Engineer: What surface does this nanobody cover on its target, an HTH arsR-type domain-containing protein from Actinomycetes?

The target sequence is: MQTQTTPTAPQSQPQASSQPQASSQPQASGRSLEHPRREAIRLEDVLHALSDPMRMRVVRTLAEEEETCELSCSVFDLPVSKSTTTHHFRVLRECGVIHQIYRGTAKMNALRRADLDALFPGLLDSVLAAAALQEGRLGGDRG

The starting nanobody is: DVQLVESGGGLVQPGGSLRLSCAASESHPFRYLLAWYRQGPGEQRELVAVILRDGNALYADSVKGRFTISRDNAKNMVYLLMSNLRPEDTAVYYCNRLRGGPWGQGTQVTVSS

Predicted starting complex, target first:
């Protein structure tokens, strides 16, 4: 029987694709991590992403860079576990706040400033200014 | 490469007014959020005022209603108009990007009778 008909091949997966999350390995095809397109970014998701102190620290650090600069995750030195750090970056990516890309074995992060400014004019700037003023008001060693 | 240079400080009596200036070189500082900071003797540097790219301004509670930040995009200048000055306003005042960067020498403001 000729077996080259497409619908008759109920093959188990041959294990050709790498499973996610075993290690930070380069993508064989140069594929990037999944990101929402600009048109799919929701305001409530952006606000959710920015509502956490660790994620706010990442965003404020990225905002210090030139708009085309990328930073690896280790640069941020967050005071949480590595798994919690990975979670925070995933939230930022999936909510449309950052773009992540592999460069070799490292994940690099950049703020999606152009997308956020186009969709929500003035929002990022206002949040950054408010966060800085809040730090001055509530910061310090005794509060 | 580009520095922000503060000027306009001086000695002033309580209740007086003073205008500080912040000049940038040709690096297009108006692409960034610009701010005034101050540091009093033995104190940590604190954010005083921010001007946003659309011209809106935000202020620390300690100066709200007395200080006005403004910007001249054509001249690459940021100003801080300080009114009704108090001895507590005595500090070295700095201009910088909100996100930080190299600090200039600042300009001393002293409010004393």
């Amino acid at each position: 029987m000729q077996t080259q008909t497409t619908p008759t091949a109920p093959q188990s997966q041959p294990q050709a694709s790498s499973q996610p999350q075993a290690s930070s390995q380069p993508q064989a095809s140069g594929r990037s991590l999944e990101h929402p397109r600009r048109e799919a970014i929701r305001l409530e998701d952006v606000l959710h992403a920015l509502s956490d102190p660790m994620r706010m620290r990442v965003v404020r650090t990225l905002a210090e860079e030139e708009e085309t600069c990328e930073l690896s995750c280790s640069v941020f030195d967050l005071p949480v576990s590595k798994s919690t750090t990975t979670h925070h970056f995933r939230v930022l990516r999936e909510c449309g706040v950052i773009h992540q890309i592999y460069r070799g074995t490292a994940k690099m992060n950049a703020l999606r400033r152009a997308d956020l400014d186009a969709l929500f004019p003035g929002l990022l700037d206002s949040v950054l200014a408010a966060a800085a003023l809040q730090e001055g008001r509530l910061g310090g060693d005794r509060g | 490469d580009v520095q922000l240079v503060e000027s306009g400080g001086g000695l002033v009596q309580p209740g007086g007014s003073l205008r500080l200036s912040c000049a940038a070189s040709e690096s297009h500082p108006f692409r960034y959020l610009l701010a005034w900071y101050r540091q009093g003797p033995g104190e940590q540097r604190e954010l005083v005022a921010v001007i946003l790219r659309d011209g809106n301004a935000l202020y620390a509670d300690s100066v709200k209603g007395r200080f006005t930040i403004s910007r001249d995009n054509a001249k690459n200048m940021v100003y801080l108009l300080m009114s009704n000055l108090r001895p507590e306003d005595t500090a070295v005042y700095y201009c910088n990007r909100l996100r930080g960067g190299p600090w200039g020498q600042g300009t001393q403001v002293t409010v004393s009778s």

Analyst: It covers a mostly helical surface, where a stretch rich in alanine and leucine lies alongside charged residues, including a run of glutamates that extends into a loop. All structures and binding effects here come from evaluating computer models of the interface, and none is measured. Numbering is sequential along each chain and follows no antibody scheme. Each variant is compared with the template, meaning the best design so far.

Engineer: What does asparagine 56 to valine do in the binder's CDR2?

Analyst: It is predicted to be deleterious, so the starting design remains the template. Neither side chain has a consistent contact with the target, which leaves the result unexplained.

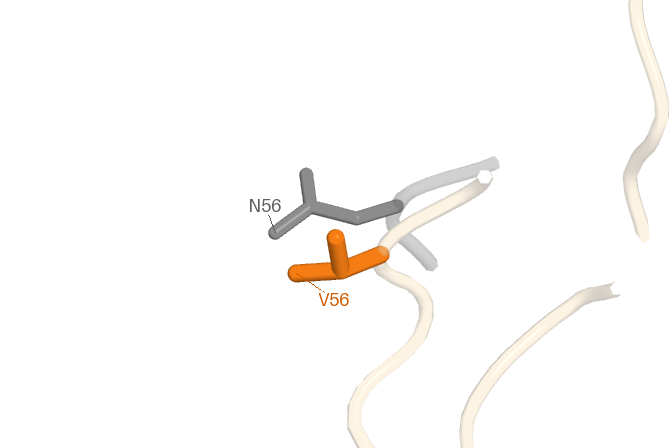
Asparagine 56 to valine is shown with the old side chain gray and the new one orange; target residues, blue in close-ups, are too distant to appear here. Dashes in these pictures mark polar contacts in a single prediction; the text follows the consensus of the predictions, so the two can differ.

Engineer: How about arginine 99 to tyrosine, in CDR3?

Analyst: That variant is a better predicted binder and becomes the template. Arg99 hydrogen-bonds to the backbone of target Ala63 and Glu65 and rests against Glu64. Tyr99 keeps the Glu64 contact, lies against target Arg60, Leu128 and Ala132, and hydrogen-bonds to Arg60 and the backbone of the other two. The ring may help by spanning the charged and nonpolar parts of the site.

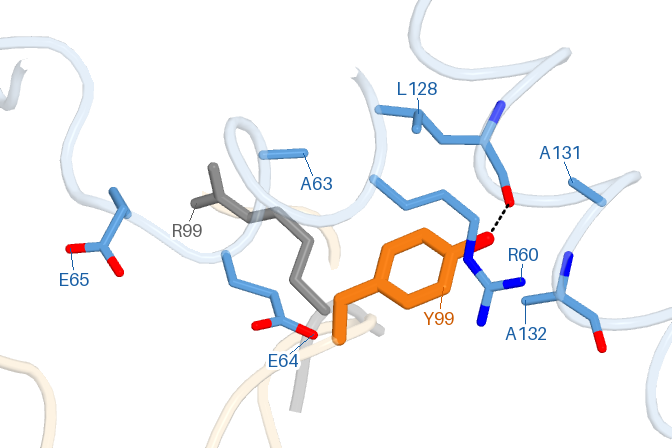
Arginine 99 to tyrosine is shown with target Arg60, Ala63, Glu64, Glu65, Leu128 and Ala132.

Engineer: And leucine 58 to methionine, in CDR2?

Analyst: The substitution is predicted to be beneficial and is kept. Leu58 touches target Ala129 and Leu133, and Met58 reaches Ala130 as well. Its longer, unbranched side chain probably fits this nonpolar helix face more closely. The gain comes even though binder Tyr99 loses its hydrogen bond to target Arg60.

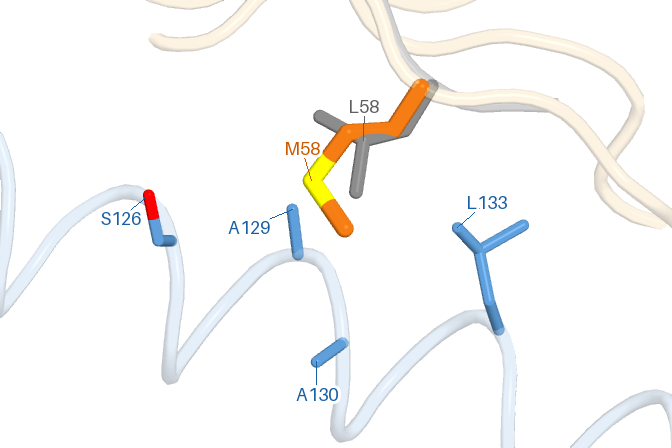
Leucine 58 to methionine is shown with target Ser126, Ala129, Ala130 and Leu133.

Engineer: What happens with arginine 31 to proline, in CDR1?

Analyst: It gives a poorer predicted binder, so Arg31 stays. In the template, that arginine forms a salt bridge with target Glu66, whereas proline makes no lasting contact. A backbone hydrogen bond between binder Asp1 and Glu66 also disappears. Losing both links is a plausible cause, and proline may also constrain the loop.

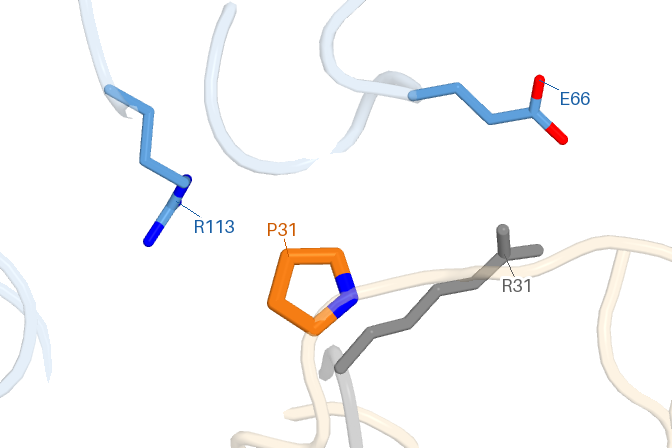
Arginine 31 to proline is shown with target Glu66 and Arg113.

Engineer: Suppose the binder takes histidine 28 to asparagine, proline 29 to isoleucine and tyrosine 99 to glycine together.

Analyst: The combination is predicted to be beneficial, and all three enter the template. The contacts do not explain why. CDR1 positions 28 and 29 have no stable contact before or after. Gly99 gives up the tyrosine's packing and hydrogen bonds and only grazes target Glu64, while binder Leu98 loses contact with target Ala129. No single substitution can take the credit, but the tyrosine is evidently dispensable in this setting.

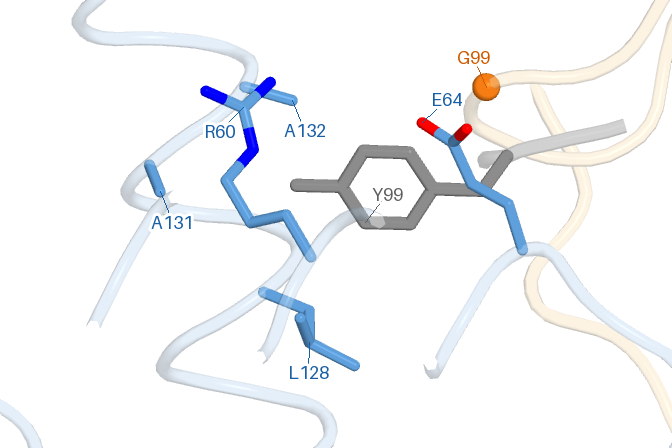
Tyrosine 99 to glycine is shown with target Arg60, Glu64, Leu128, Ala131 and Ala132.

Engineer: What about arginine 31 to lysine, leucine 52 to isoleucine and arginine 97 to leucine, one in each CDR?

Analyst: This variant is a poorer predicted binder and is set aside. Arg31 by now only brushes target Glu66, and lysine has no regular partner. Ile52 sits against target Asp125 as leucine does. Leu97 loses the arginine's hydrogen bond to the backbone of target Glu64, although binder Arg53 gains a backbone hydrogen bond with Asp125. Position 97 is a reasonable suspect, since a leucine side chain cannot hydrogen-bond, but its effect is not isolated.

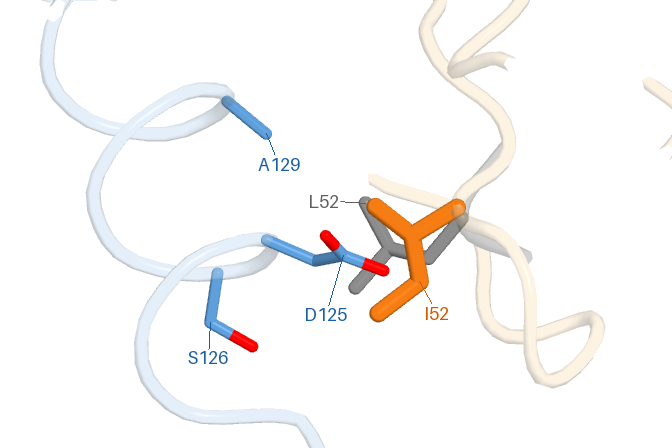
Leucine 52 to isoleucine is shown with target Asp125, Ser126 and Ala129.

Engineer: How does arginine 53 to glutamate fare, in CDR2?

Analyst: It is predicted to be strongly deleterious, and the template stands. Arg53 forms salt bridges with target Asp117 and Asp125, despite the like charge of target Arg113 nearby. With glutamate, the nanobody cannot be placed reliably on the target, so its contacts are unknown. A negative charge beside two aspartates would presumably turn attraction into repulsion.

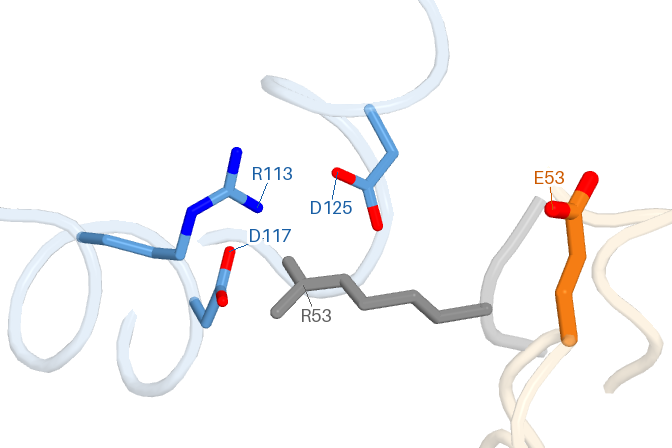
Arginine 53 to glutamate is shown with target Arg113, Asp117 and Asp125.

Engineer: And at the neighbouring binder position, aspartate 54 to asparagine?

Analyst: That is predicted to be neutral, and the template keeps Asp54. Neither residue engages the target consistently, which fits with this charge mattering little.

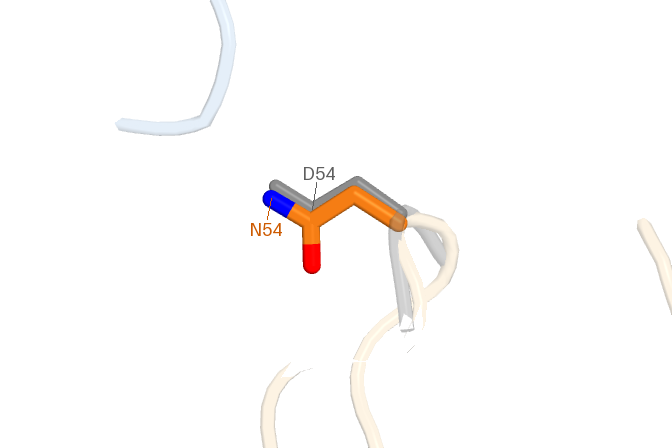
Aspartate 54 to asparagine is shown with no target residue near enough to draw.

Engineer: What comes of combining phenylalanine 30 to alanine, leucine 52 to asparagine and glycine 99 to arginine?

Analyst: A better predicted binder results, and all three are carried forward. Position 30 has no persistent contact either way. Asn52 still lies against target Asp125, where a polar amide may be a more suitable neighbour than leucine. Arg99 makes fuller contact with target Glu64 than glycine does.

Elsewhere in the binder's CDR2, Val50 now reaches target Leu133, Met58 reaches target Ser126, and Arg53 adds a backbone hydrogen bond with Asp125. That suggests the loop settles more closely on the helix, though the gain belongs to the three substitutions as a group.

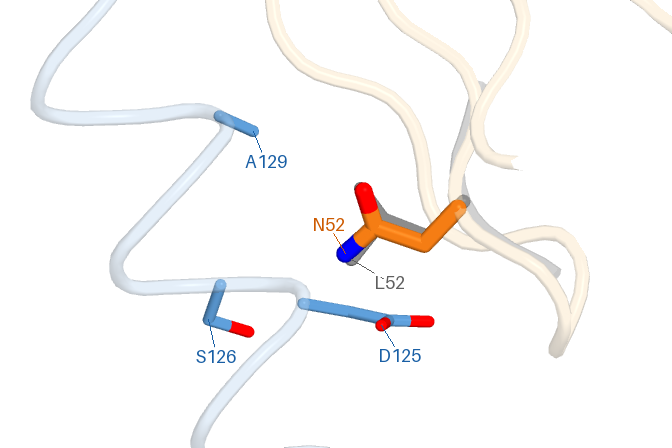
Leucine 52 to asparagine is shown with target Asp125, Ser126 and Ala129.

Engineer: Within CDR2, what about valine 50 to phenylalanine, asparagine 52 to tyrosine and arginine 53 to glutamine?

Analyst: The variant is a far poorer predicted binder, and none of these is kept. In the template, Val50 meets target Ala129 and Leu133, Asn52 meets Asp125, and Arg53 pairs with both aspartates. The variant has no dependable modelled arrangement. Glutamine cannot form the salt bridges, and two new rings may crowd the helix, but these effects cannot be separated.

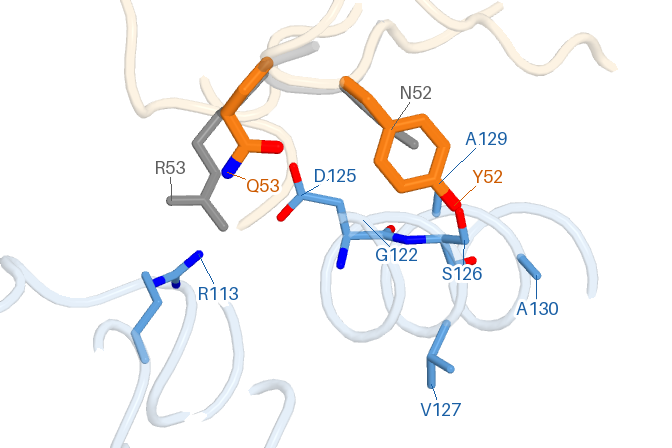
Arginine 53 to glutamine and asparagine 52 to tyrosine are overlaid on the template's pose, with target residues including Arg113, Asp125, Ser126 and Ala129.

Engineer: And arginine 53 to glycine, with arginine 97 to proline and glycine 100 to tyrosine in CDR3?

Analyst: Together they are predicted to be highly deleterious, so the template is unchanged. Its Arg97 hydrogen-bonds to the backbone of target Glu64 and Glu65 and forms a salt bridge with Glu66, while Gly100 just skims Glu64. The variant's placement is too uncertain to assign contacts. Removing Arg53 and Arg97 probably weakens the hold on both acidic patches, though the proline and tyrosine could also distort CDR3.

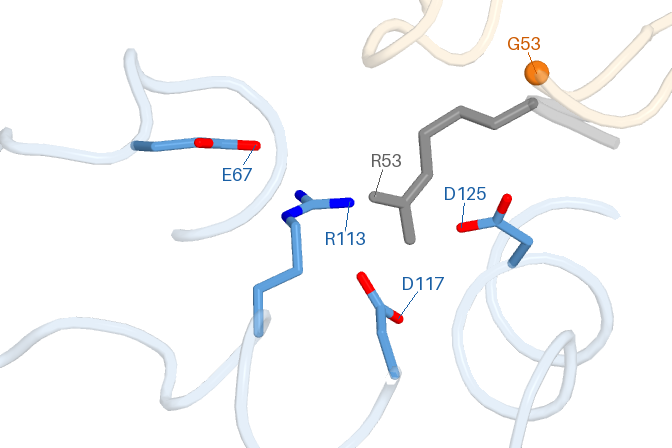
Arginine 53 to glycine is overlaid on the template's pose, with target Glu67, Arg113, Asp117 and Asp125.

Engineer: How do asparagine 52 to serine, tyrosine 59 to phenylalanine and arginine 97 to methionine do together?

Analyst: They make a poorer predicted binder and are dropped. Ser52 preserves the contact with target Asp125, and either ring at CDR2 position 59 only grazes target Leu133. The clearest difference is that Met97 retains none of the arginine's links to the three target glutamates. An uncharged side chain probably suits that patch less well, although the other substitutions may contribute.

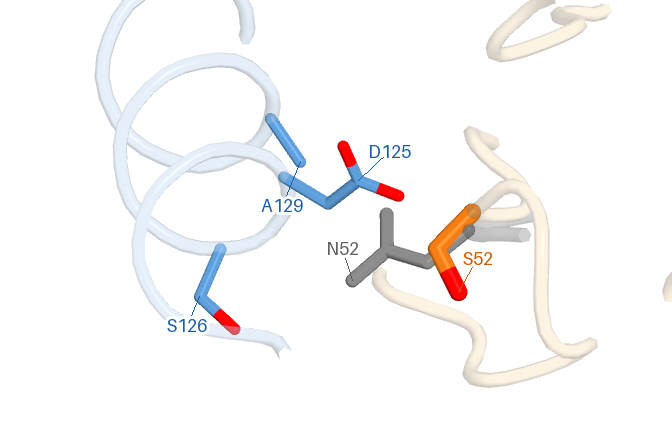
Asparagine 52 to serine is shown with target Asp125, Ser126 and Ala129.

Engineer: What does valine 50 to isoleucine do alone?

Analyst: It is predicted to be deleterious, so Val50 stays. Both side chains rest against target Ala129 and Leu133, so the contacts offer no explanation. There may simply be too little room for the extra carbon.

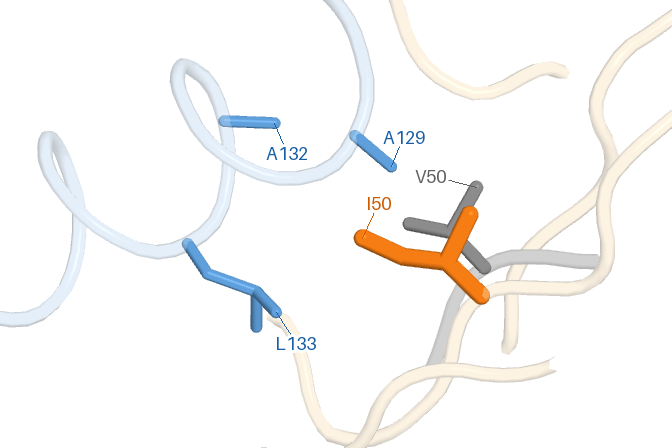
Valine 50 to isoleucine is shown with target Ala129, Ala132 and Leu133.

Engineer: What about tyrosine 32 to leucine in CDR1, with methionine 58 to leucine and arginine 97 to glutamine?

Analyst: That is a much poorer predicted binder, and the template holds. Leu32 loses the tyrosine's hydrogen bond to target Glu66, and Gln97 loses the arginine's bonds to Glu64, Glu65 and Glu66. Leu58 keeps target Ala129, Ala130 and Leu133 but no longer reaches Ser126. Binder Val50 also parts from Leu133, and Arg53 loses its backbone hydrogen bond with target Asp125. The large drop may reflect losses accumulating across the site.

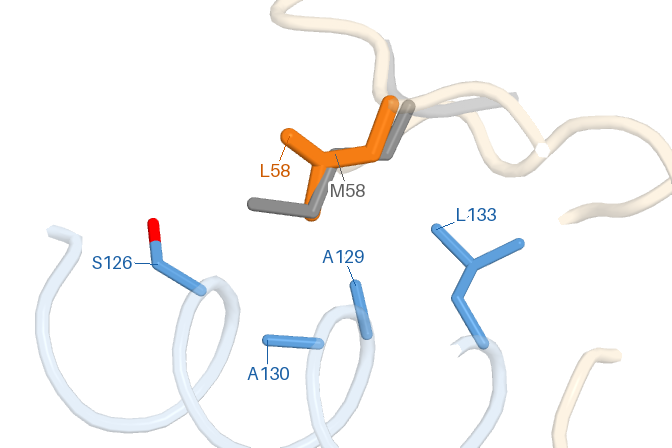
Methionine 58 to leucine is shown with target Ser126, Ala129, Ala130 and Leu133.

Engineer: And arginine 53 to tyrosine?

Analyst: The substitution is predicted to be severely deleterious and is not adopted. Arg53 lies against target Arg113 and bridges Asp117 and Asp125, whereas the tyrosine variant finds no trustworthy placement. Tyrosine is large and can hydrogen-bond, so bulk and polarity seem insufficient. Loss of the positive charge is an explanation that fits the glutamate, glutamine and glycine variants too.

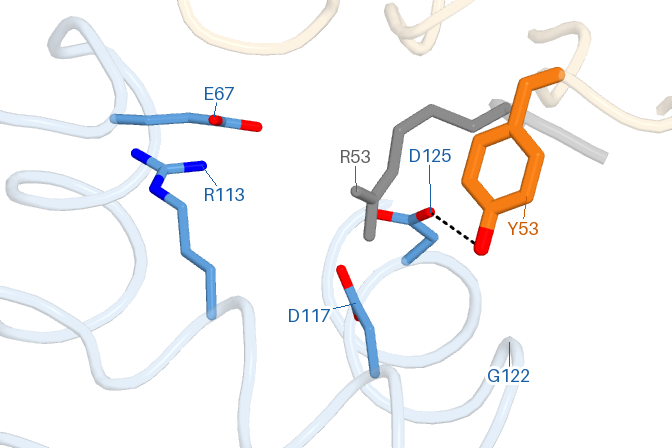
Arginine 53 to tyrosine is overlaid on the template's pose, with target residues including Arg113, Asp117 and Asp125.

Engineer: Which design comes out best overall?

Analyst: The current template, which is a far better predicted binder than the start and has a confidently modelled interface. It carries histidine 28 to asparagine, proline 29 to isoleucine, phenylalanine 30 to alanine, leucine 52 to asparagine and leucine 58 to methionine. Position 99 is back to its original arginine.

Its sequence is: DVQLVESGGGLVQPGGSLRLSCAASESNIARYLLAWYRQGPGEQRELVAVINRDGNAMYADSVKGRFTISRDNAKNMVYLLMSNLRPEDTAVYYCNRLRGGPWGQGTQVTVSS

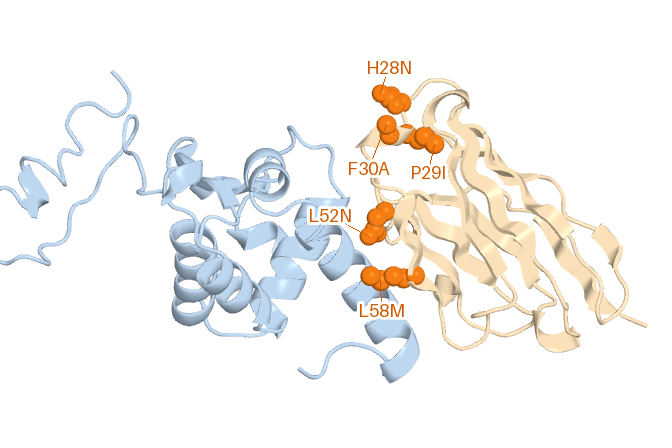
The whole final complex is shown with the target pale blue, the binder pale orange and the side chains that differ from the start as orange spheres.

Engineer: So what does this target want from a binder?

Analyst: The predictions favor positive charge at two acidic patches, together with close nonpolar packing. The strongest case is binder Arg53, facing target Asp117 and Asp125. Binder Arg97 serves the patch from Glu64 to Glu66, helped by Tyr32, though the evidence for those two comes only from combined substitutions.

Against the target's helix from Ser126 to Leu133, the predictions favor a flexible methionine at binder position 58 and a compact valine at 50. Binder Leu33, Leu47 and Leu98 add packing, but no variant tests them. Asparagine at 52 is compatible with target Asp125, and position 99 accepts quite different side chains depending on the rest of the design.

They argue against removing Arg53 or Arg97, enlarging Val50, or placing proline at 31 or valine at 56. That valine is a reminder that even a position with no regular target contact can affect predicted binding.